# Fitting an antibody to a VapC ribonuclease

This site poses a mixed chemical problem. Its helices present valine, isoleucine, leucine and phenylalanine among acidic and basic side chains, so a binder must cover nonpolar surface without stranding charges. The target is a VapC toxin family PIN domain ribonuclease from Candidatus Aerophobetes.

Target sequence: MIFIDANIVMYAVGRPHRYKEACARIIVDISEGKIPTVTDCEILQEILYRYWYIRELEKGLQVFEDFQNLVPKIFPIGREDLIESAQILRENFPVSPRDALHVAVMRNNGVNSILSTDTHFDLIPRIQRKDPLTMSDESV

Starting antibody Fv: VH: EVQLVESGGGLVQPGGSLRLSCAASGFNIKLAETHWVRQAPGKGLEWVGAINVIKGTINYADSVKGRFTISADTSKNTAYLQMNSLRAEDTAVYYCARGFGFGDLIFILYWGQGTLVTVSS VL: DIQMTQSPSSLSASVGDRVTITCRASQVINSYLAWYQQKPGKAPKLLIYAASILKSGVPSRFSGSGSGTDFTLTISSLQPEDFATYYCQQYYSSLYTFGQGTKVEIK

Here is the predicted structure of the unmutated complex.
């Protein structure tokens, strides 16, 4: 089980970028059941916020709907996740409260890998970040 | 495993009607775009139309608009192509296909095996 | 109404040859182009989407390039299983259209 970060989704359907092709392949592979993925409800809110912020809300609503239909398991956010995220922040890792919440959800649900372009996840103990550029379905 | 199985092909006279079925397994047609593509004997591929159940959209090629109707029964996970006023030029193998639908990633991903429709006297 | 024109309509090649197939759109379609392979008696199979993105499981000898109106499918070293008909298809419009196909035959 791999936790999928919002940046994977946004690069897959975004403007040309060195991550676009790799992220698009990942989205297609997830739809084919080749990559068993999970995410959390805060990722959905993040997608809506980021598209609203860049004044592309209609695209954001479409991506939000498409992403919900893609990922088979989306963890809710509860008080226990917030309590754990506060503990992660107290440990002084250089992560945002949002990223600490994703880590907390991962820990509380036994998920140890995250698919993300954000290298800050490399700094968190017991979390293995998968870079989309090195992610391979058969050749490496 | 994703599978699409077309059925209902056969011989029909010009002006007749025929209904094709596309039974889907391994995915939910409610969450996908379903396409119909045909191929006349010895010819290339021709897109016929598509249905997206969640978005509530149905599109048709100009060559079939007004004669063909695409529908879906999500409880049976099955799409349909109702073909009316059939002409000899409608003779083809008819494929149903699963479209991917994620942002601008909206290409055809999986194809069925096809069913032959022959329109002749 | 976006028309897709493939070239050539057929070609003969030997195993190991580099094969190039072109596709031209009648209007700008950005990179909303897919390539399909079809063997006789079989359904088409997706190879490439977004003009250049190789579908998972497709051999790396296949590549796609281009944007706007002009697109290319390349097979860097033709293999026996690559003898088939190849189609381009635009998905820029909700009214999808295919090229007429390019048949790749053994020399």
């Amino acid at each position: 089980m791999i936790f999928i970060d919002a940046n994977i989704v946004m690069y897959a359907v975004g403007r040309p970028h060195r991550y676009k092709e790799a992220c698009a392949r990942i989205i297609v592979d997830i739809s084919e059941g080749k990559i068993p993925t999970v995410t959390d409800c805060e990722i959905l809110q993040e997608i809506l916020y980021r598209y609203w912020y860049i004044r592309e809300l209609e695209k954001g609503l479409q991506v939000f709907e498409d992403f919900q239909n893609l990922v088979p398991k989306i963890f809710p956010i509860g008080r226990e996740d917030l309590i754990e995220s506060a503990q992660i922040l107290r440990e002084n890792f250089p992560v945002s409260p949002r990223d600490a919440l994703h880590v907390a959800v991962m820990r509380n649900n036994g998920v140890n890998s995250i698919l993300s372009t954000d290298t800050h996840f490399d700094l968190i103990p017991r979390i293995q970040r998968k870079d989309p550029l090195t992610m391979s379905d058969e050749s490496v | 495993e994703v599978q699409l199985v077309e059925s209902g092909g056969g011989l029909v006279q010009p002006g007749g009607s025929l209904r094709l079925s596309c039974a889907a397994s391994g995915f939910n047609i409610k969450l996908a775009e379903t396409h119909w593509v045909r191929q006349a004997p010895g010819k290339g591929l021709e897109w016929v139309g598509a249905i997206n159940v969640i978005k509530g959209t149905i599109n048709y090629a100009d060559s079939v608009k007004g004669r063909f109707t695409i529908s879906a029964d999500t409880s049976k996970n099955t799409a349909y192509l109702q073909m009316n006023s059939l002409r000899a030029e409608d003779t083809a193998v008819y494929y149903c296909a699963r479209g991917f639908g994620f942002g601008d990633l909206i290409f055809i991903l999986y194809w069925g095996q096809g069913t032959l429709v022959t329109v002749s006297s | 109404d976006i028309q897709m024109t493939q070239s050539p309509s057929s070609l003969s090649a030997s195993v190991g040859d580099r094969v190039t197939i072109t596709c031209r759109a009648s209007q700008v379609i950005n990179s909303y182009l897919a390539w399909y392979q079809q063997k006789p008696g079989k359904a088409p199979k997706l190879l490439i989407y977004a003009a250049s993105i190789l579908k998972s499981g497709v051999p790396s000898r296949f590549s796609g390039s281009g944007s706007g109106t002009d697109f290319t499918l390349t097979i860097s070293s033709l293999q026996p299983e690559d003898f088939a008909t190849y189609y381009c298809q635009q998905y820029y419009s909700s009214l999808y259209t295919f090229g007429q196909g390019t048949k790749v035959e053994i020399k």

All structures and changes in binding here are predicted, not measured. HC and LC mark the antibody's heavy and light chains, each numbered sequentially; residues without either label belong to the target. Each variant is compared with the baseline, the best design so far.

## 1. HC D104A

Problem: HC Asp104, in CDR-H3, only grazes Ala12, Val13 and Lys20. Could you say whether D104A is likely to hurt the interaction?

Solution: Yes, it likely does, so the baseline stays. Alanine just brushes Val13, although HC Lys55 gains a salt bridge to Asp66 and HC Arg98 a hydrogen bond to the Ser31 backbone. The contacts do not explain the loss; aspartate may support the loop's shape or complement nearby Lys20.

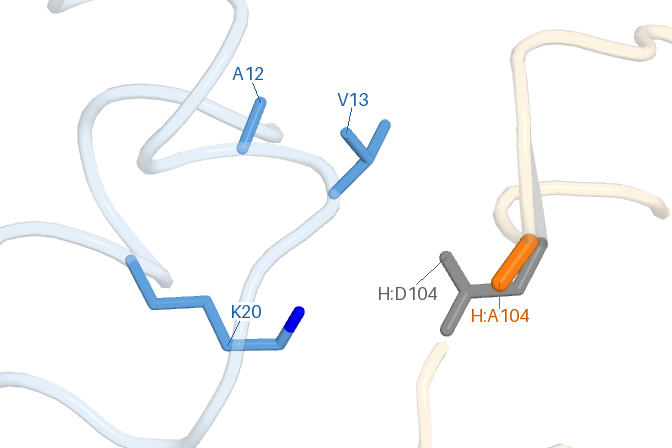
HC D104A near Ala12, Val13 and Lys20, with the old side chain gray, the new one orange and target residues blue. Dashes in these pictures mark polar contacts in a single prediction; some don't hold up in repeat predictions, and the text doesn't count them.

## 2. HC L109Y and LC I53R

Problem: HC Leu109, in CDR-H3, packs against Val28, while LC Ile53, in CDR-L2, lies against Glu21 and Arg25. Judge the double variant: does predicted binding drop?

Solution: Yes, sharply, and neither mutation is kept. No reliable binding arrangement emerges. Tyrosine may crowd the interface, or arginine may be repelled by Arg25, but their effects cannot be separated.

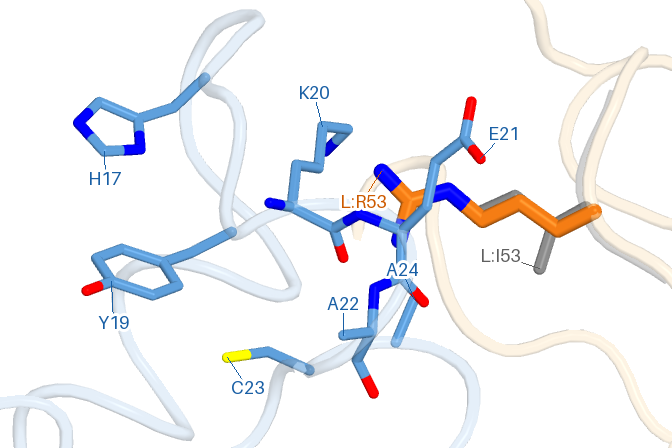
LC I53R near Lys20, Glu21 and Ala24, with the variant laid onto the baseline's pose.

## 3. HC F102R

Problem: HC Phe102, in CDR-H3, nestles among Val9, Val13, Ile27, Asp66, Phe67 and Leu70. Is F102R likely to gain or lose affinity?

Solution: It is likely to lose a great deal and is rejected. The complex cannot be placed with confidence. Burying a charge in this mostly hydrophobic pocket probably costs more than Asp66 could repay.

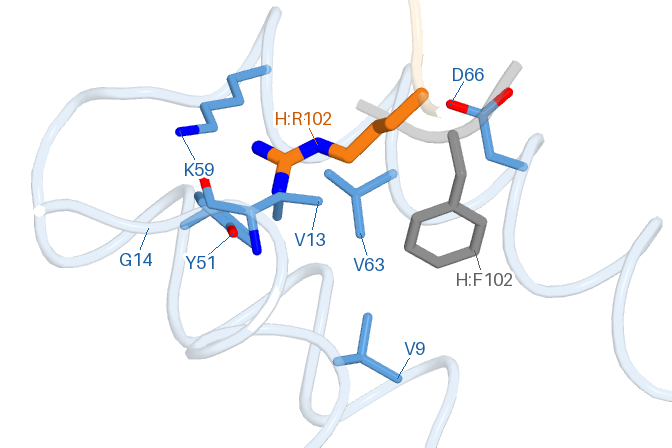
HC F102R near Val9, Val13 and Asp66, with the variant superimposed on the baseline's pose.

## 4. LC S56W

Problem: LC Ser56, in CDR-L2, hydrogen-bonds to Glu138. Would you expect S56W to hurt the interaction?

Solution: No, it probably stays about the same, and the baseline stands. The pose shifts, with tryptophan resting on Arg25 and Val28. HC Arg98 gains bonds to Ser31 and Glu32, and LC Ile53 reaches Lys20. Meanwhile, HC Leu31 leaves Asn69, LC Tyr49 leaves Val28 and LC Ser52 releases Glu21. Gains and losses appear to cancel.

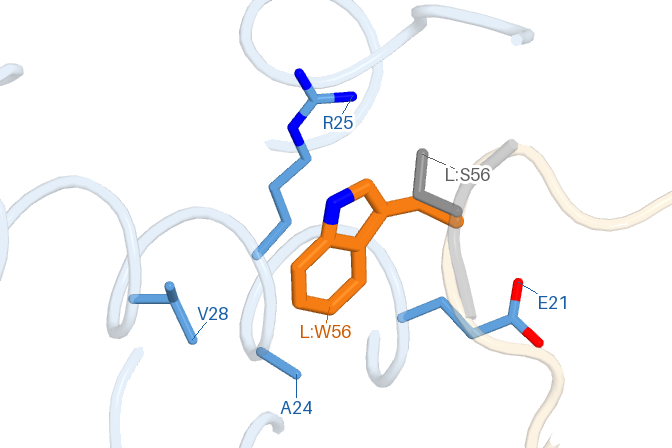
LC S56W near Arg25 and Val28, with the old binder laid onto the new pose.

## 5. LC S52E and LC I53R

Problem: In CDR-L2, LC Ser52 hydrogen-bonds to Glu21, and LC Ile53 contacts Glu21 and Arg25. With both mutations, does predicted binding drop?

Solution: Yes, it falls steeply, so both are discarded. No dependable pose is found. Glutamate could repel Glu21, and arginine could repel Arg25. I53R is shared with variant 2, making it a suspect, but it is never tested alone.

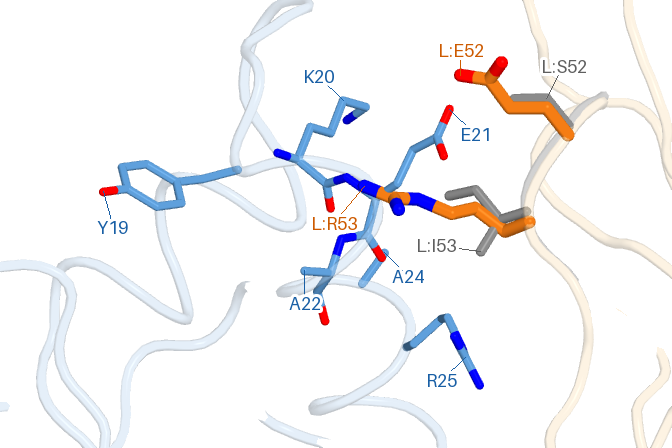
LC S52E and I53R near Glu21 and Arg25, with the variant overlaid on the baseline's pose.

## 6. HC G101S

Problem: HC Gly101, in CDR-H3, makes glancing contact with Asp66. Assess whether G101S gains or loses affinity.

Solution: It is likely to gain, and it becomes the baseline. Serine still only skims Asp66. HC Arg98 gains a hydrogen bond to the Ser31 backbone, while HC Leu31 loses Asn69 and LC Ser52 loses Glu21. These contacts offer no clear explanation; replacing flexible glycine may steady the loop.

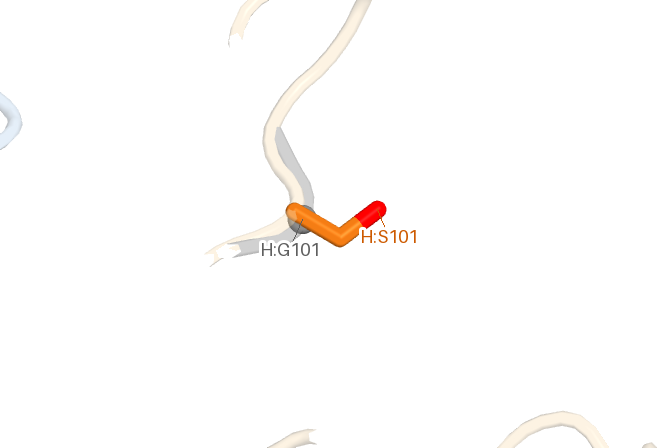
HC G101S, with no target residue close enough to be drawn.

## 7. LC S56Y

Problem: In the new baseline, LC Ser56 hydrogen-bonds to Asp29. Is S56Y likely to hurt the interaction?

Solution: Yes, it likely does, and serine stays. Tyrosine leans on Lys34 and Val140, HC Ile54 reaches Glu65, and LC Lys55 no longer lies near Lys34. Aromatic packing here seems at best to offset serine's lost hydrogen bond, as with tryptophan, and this time it falls short.

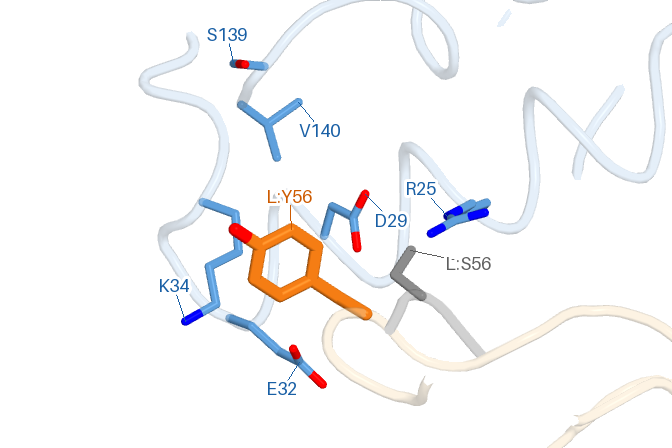
LC S56Y near Asp29, Lys34 and Val140.

## 8. HC F100Y

Problem: HC Phe100, in CDR-H3, covers Ile27, Val28 and Ser31. Judge F100Y: does predicted binding drop?

Solution: Yes, by a wide margin, so it is rejected. Tyrosine keeps that packing and adds a hydrogen bond to the Ile27 backbone, while LC Ser56 loses Asp29. The hydroxyl may crowd a tight spot or cost more to strip of water than its bond returns.

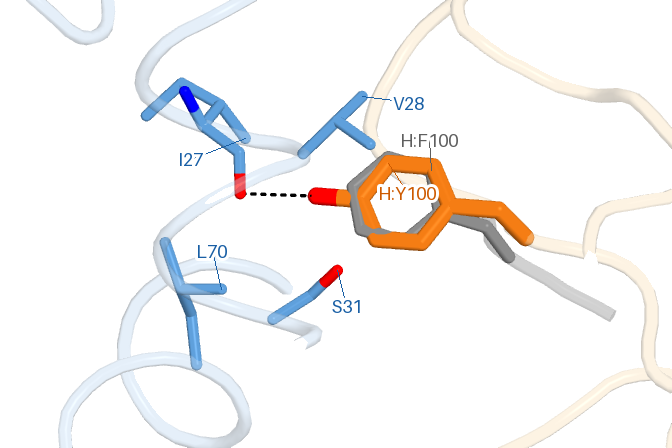
HC F100Y beside Ile27, Val28, Ser31 and Leu70.

## 9. HC F102M and LC K55Y

Problem: HC Phe102 fills the hydrophobic pocket. LC Lys55, in CDR-L2, forms a salt bridge with Glu32 but sits near the like charge of Lys34. Is this pair likely to gain or lose affinity?

Solution: It is likely to lose affinity, and the baseline stands. Methionine keeps the pocket contacts except Val9, tyrosine replaces the salt bridge with a hydrogen bond to Glu32, and LC Ser56 releases Asp29. Poorer pocket filling, lost charge pairing or both could be responsible.

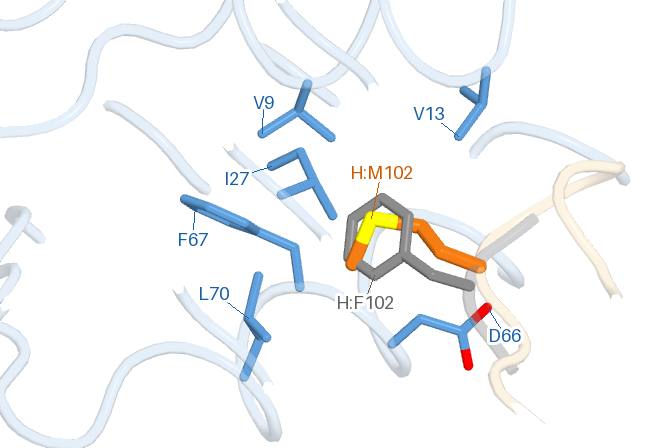
HC F102M among Val9, Val13, Ile27, Asp66, Phe67 and Leu70.

## 10. HC L105V

Problem: HC Leu105, in CDR-H3, rests on Val13 and Ala24. Could you say whether L105V hurts the interaction?

Solution: Yes, it probably does, so leucine stays. Valine merely grazes Ala12. HC Leu31 regains Asn69, but LC Ser56 loses Asp29. The shorter side chain seems unable to reach leucine's nonpolar partners.

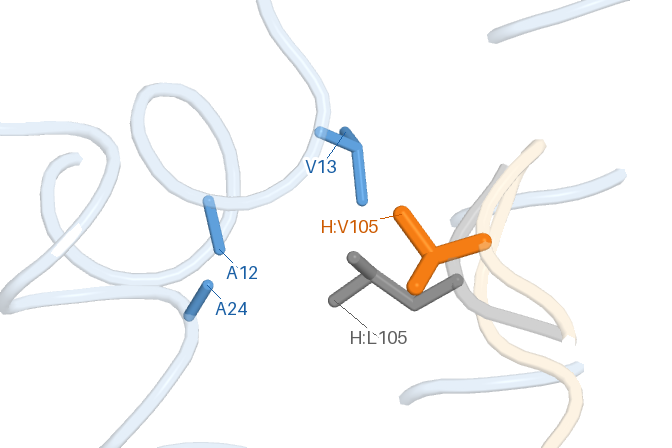
HC L105V near Ala12, Val13 and Ala24.

## 11. HC F100I and LC S31D

Problem: HC Phe100 contacts Ile27, Val28 and Ser31, whereas LC Ser31, in CDR-L1, has no lasting target contact. Judge the pair: does predicted binding drop?

Solution: No, it climbs, and both mutations join G101S in the baseline. Isoleucine retains Val28 and Ser31, HC Leu105 now reaches Ile27, and HC Leu31 regains Asn69. LC Asp31 makes no persistent contact. A smaller nonpolar side chain may let the loop settle, but aspartate could act indirectly, so neither earns sole credit.

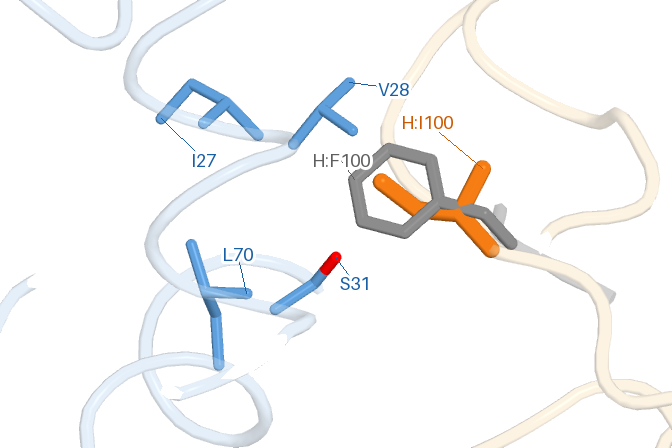
HC F100I beside Ile27, Val28, Ser31 and Leu70.

## 12. HC G103L and LC K55F

Problem: HC Gly103, in CDR-H3, hydrogen-bonds through its backbone to Asp66, and LC Lys55 pairs with Glu32 near Lys34. Assess whether the double variant gains or loses affinity.

Solution: It is likely to lose heavily, and neither mutation is kept. Leucine preserves the backbone bond and packs against Val13, Lys59, Gln62, Val63 and Asp66. Phenylalanine only brushes Val28 and Glu32. LC Ile53 gains Arg25, while LC Ser56 loses Asp29. Loop strain or the missing salt bridge may outweigh the added packing.

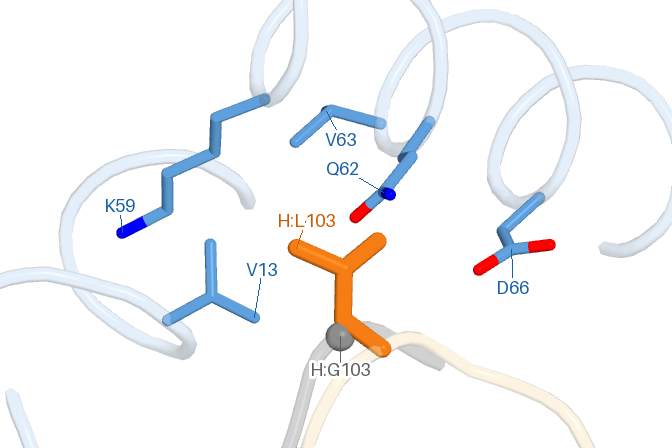
HC G103L among Val13, Lys59, Gln62, Val63 and Asp66.

## 13. HC Y110W

Problem: HC Tyr110, in CDR-H3, both lies against Glu32 and hydrogen-bonds to it. Would you expect Y110W to hurt the interaction?

Solution: No, it probably stays about the same, and tyrosine is retained. Tryptophan keeps only the packing. HC Lys55 loses its salt bridge to Asp66, and HC Arg98 its bond to Ser31. New packing, by HC Leu109 on Val28 and Glu32 and by LC Tyr49 on Arg25, may compensate.

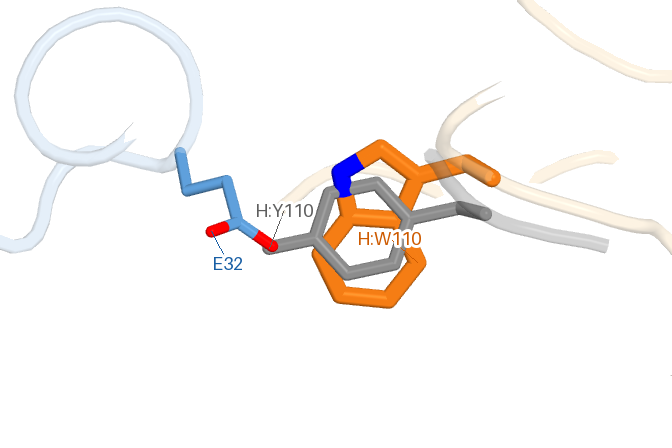
HC Y110W beside Glu32.

## 14. HC G103L and HC D104I

Problem: HC Gly103 bonds to Asp66 through its backbone, and HC Asp104 lightly touches Ala12, Val13 and Lys20. With both replaced, does predicted binding drop?

Solution: Yes, steeply, and the baseline stands. Leucine keeps the backbone bond and contacts Val13, Lys59, Gln62 and Val63. Isoleucine meets Val13, and LC Ser56 loses Asp29. Together with variant 12, this suggests the loop needs glycine's compactness, although variant 1 shows that removing the aspartate can be costly on its own.

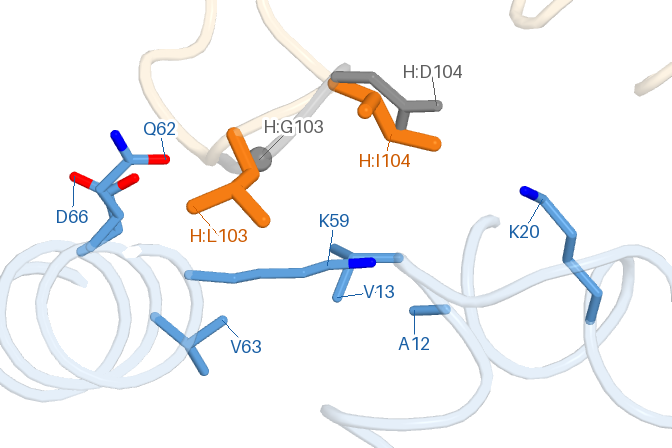
HC G103L and D104I near Val13, Lys20, Gln62 and Asp66.

## What this target wants

The best design overall is variant 11, carrying HC G101S, HC F100I and LC S31D. Its predicted binding is far better than the starting design's, with moderate confidence in the modelled interface.

Final sequence: VH: EVQLVESGGGLVQPGGSLRLSCAASGFNIKLAETHWVRQAPGKGLEWVGAINVIKGTINYADSVKGRFTISADTSKNTAYLQMNSLRAEDTAVYYCARGISFGDLIFILYWGQGTLVTVSS VL: DIQMTQSPSSLSASVGDRVTITCRASQVINDYLAWYQQKPGKAPKLLIYAASILKSGVPSRFSGSGSGTDFTLTISSLQPEDFATYYCQQYYSSLYTFGQGTKVEIK

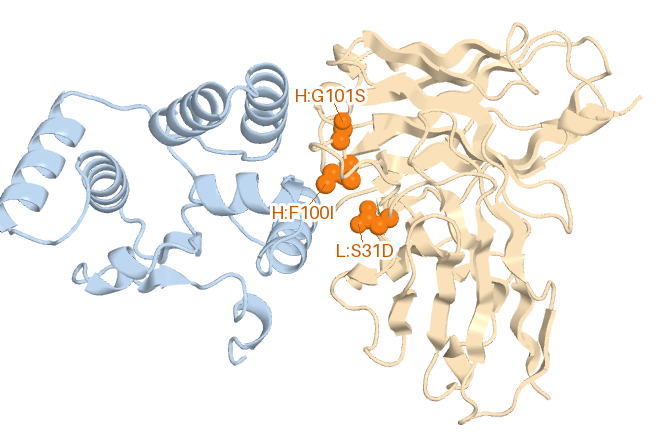
The final complex, with the target pale blue, the binder pale orange and side chains that differ from the start as orange spheres.

The predictions favor a hydrophobic CDR-H3 core: HC Phe102 filling the pocket around Val13, Ile27, Phe67 and Leu70, HC Leu105 reaching Ala24 and Ile27, and a compact nonpolar residue at HC 100 against Val28. They favor keeping HC Ser101, Gly103 and Asp104 around it, possibly for loop shape.

At the rim, the favored design matches polar partners. LC Lys55 and HC Tyr110 engage Glu32, HC Lys55 and the HC Gly103 backbone engage Asp66, and LC Ser56 bonds to Asp29. Tryptophan at HC 110 or LC 56 brings no predicted gain.

The predictions argue against arginine at HC 102, tyrosine at HC 100 or LC 56, and shortening HC Leu105. With less certainty, because these mutations come only in pairs, they also discourage arginine at LC 53, bulk at HC 103 and aromatic replacements for LC Lys55.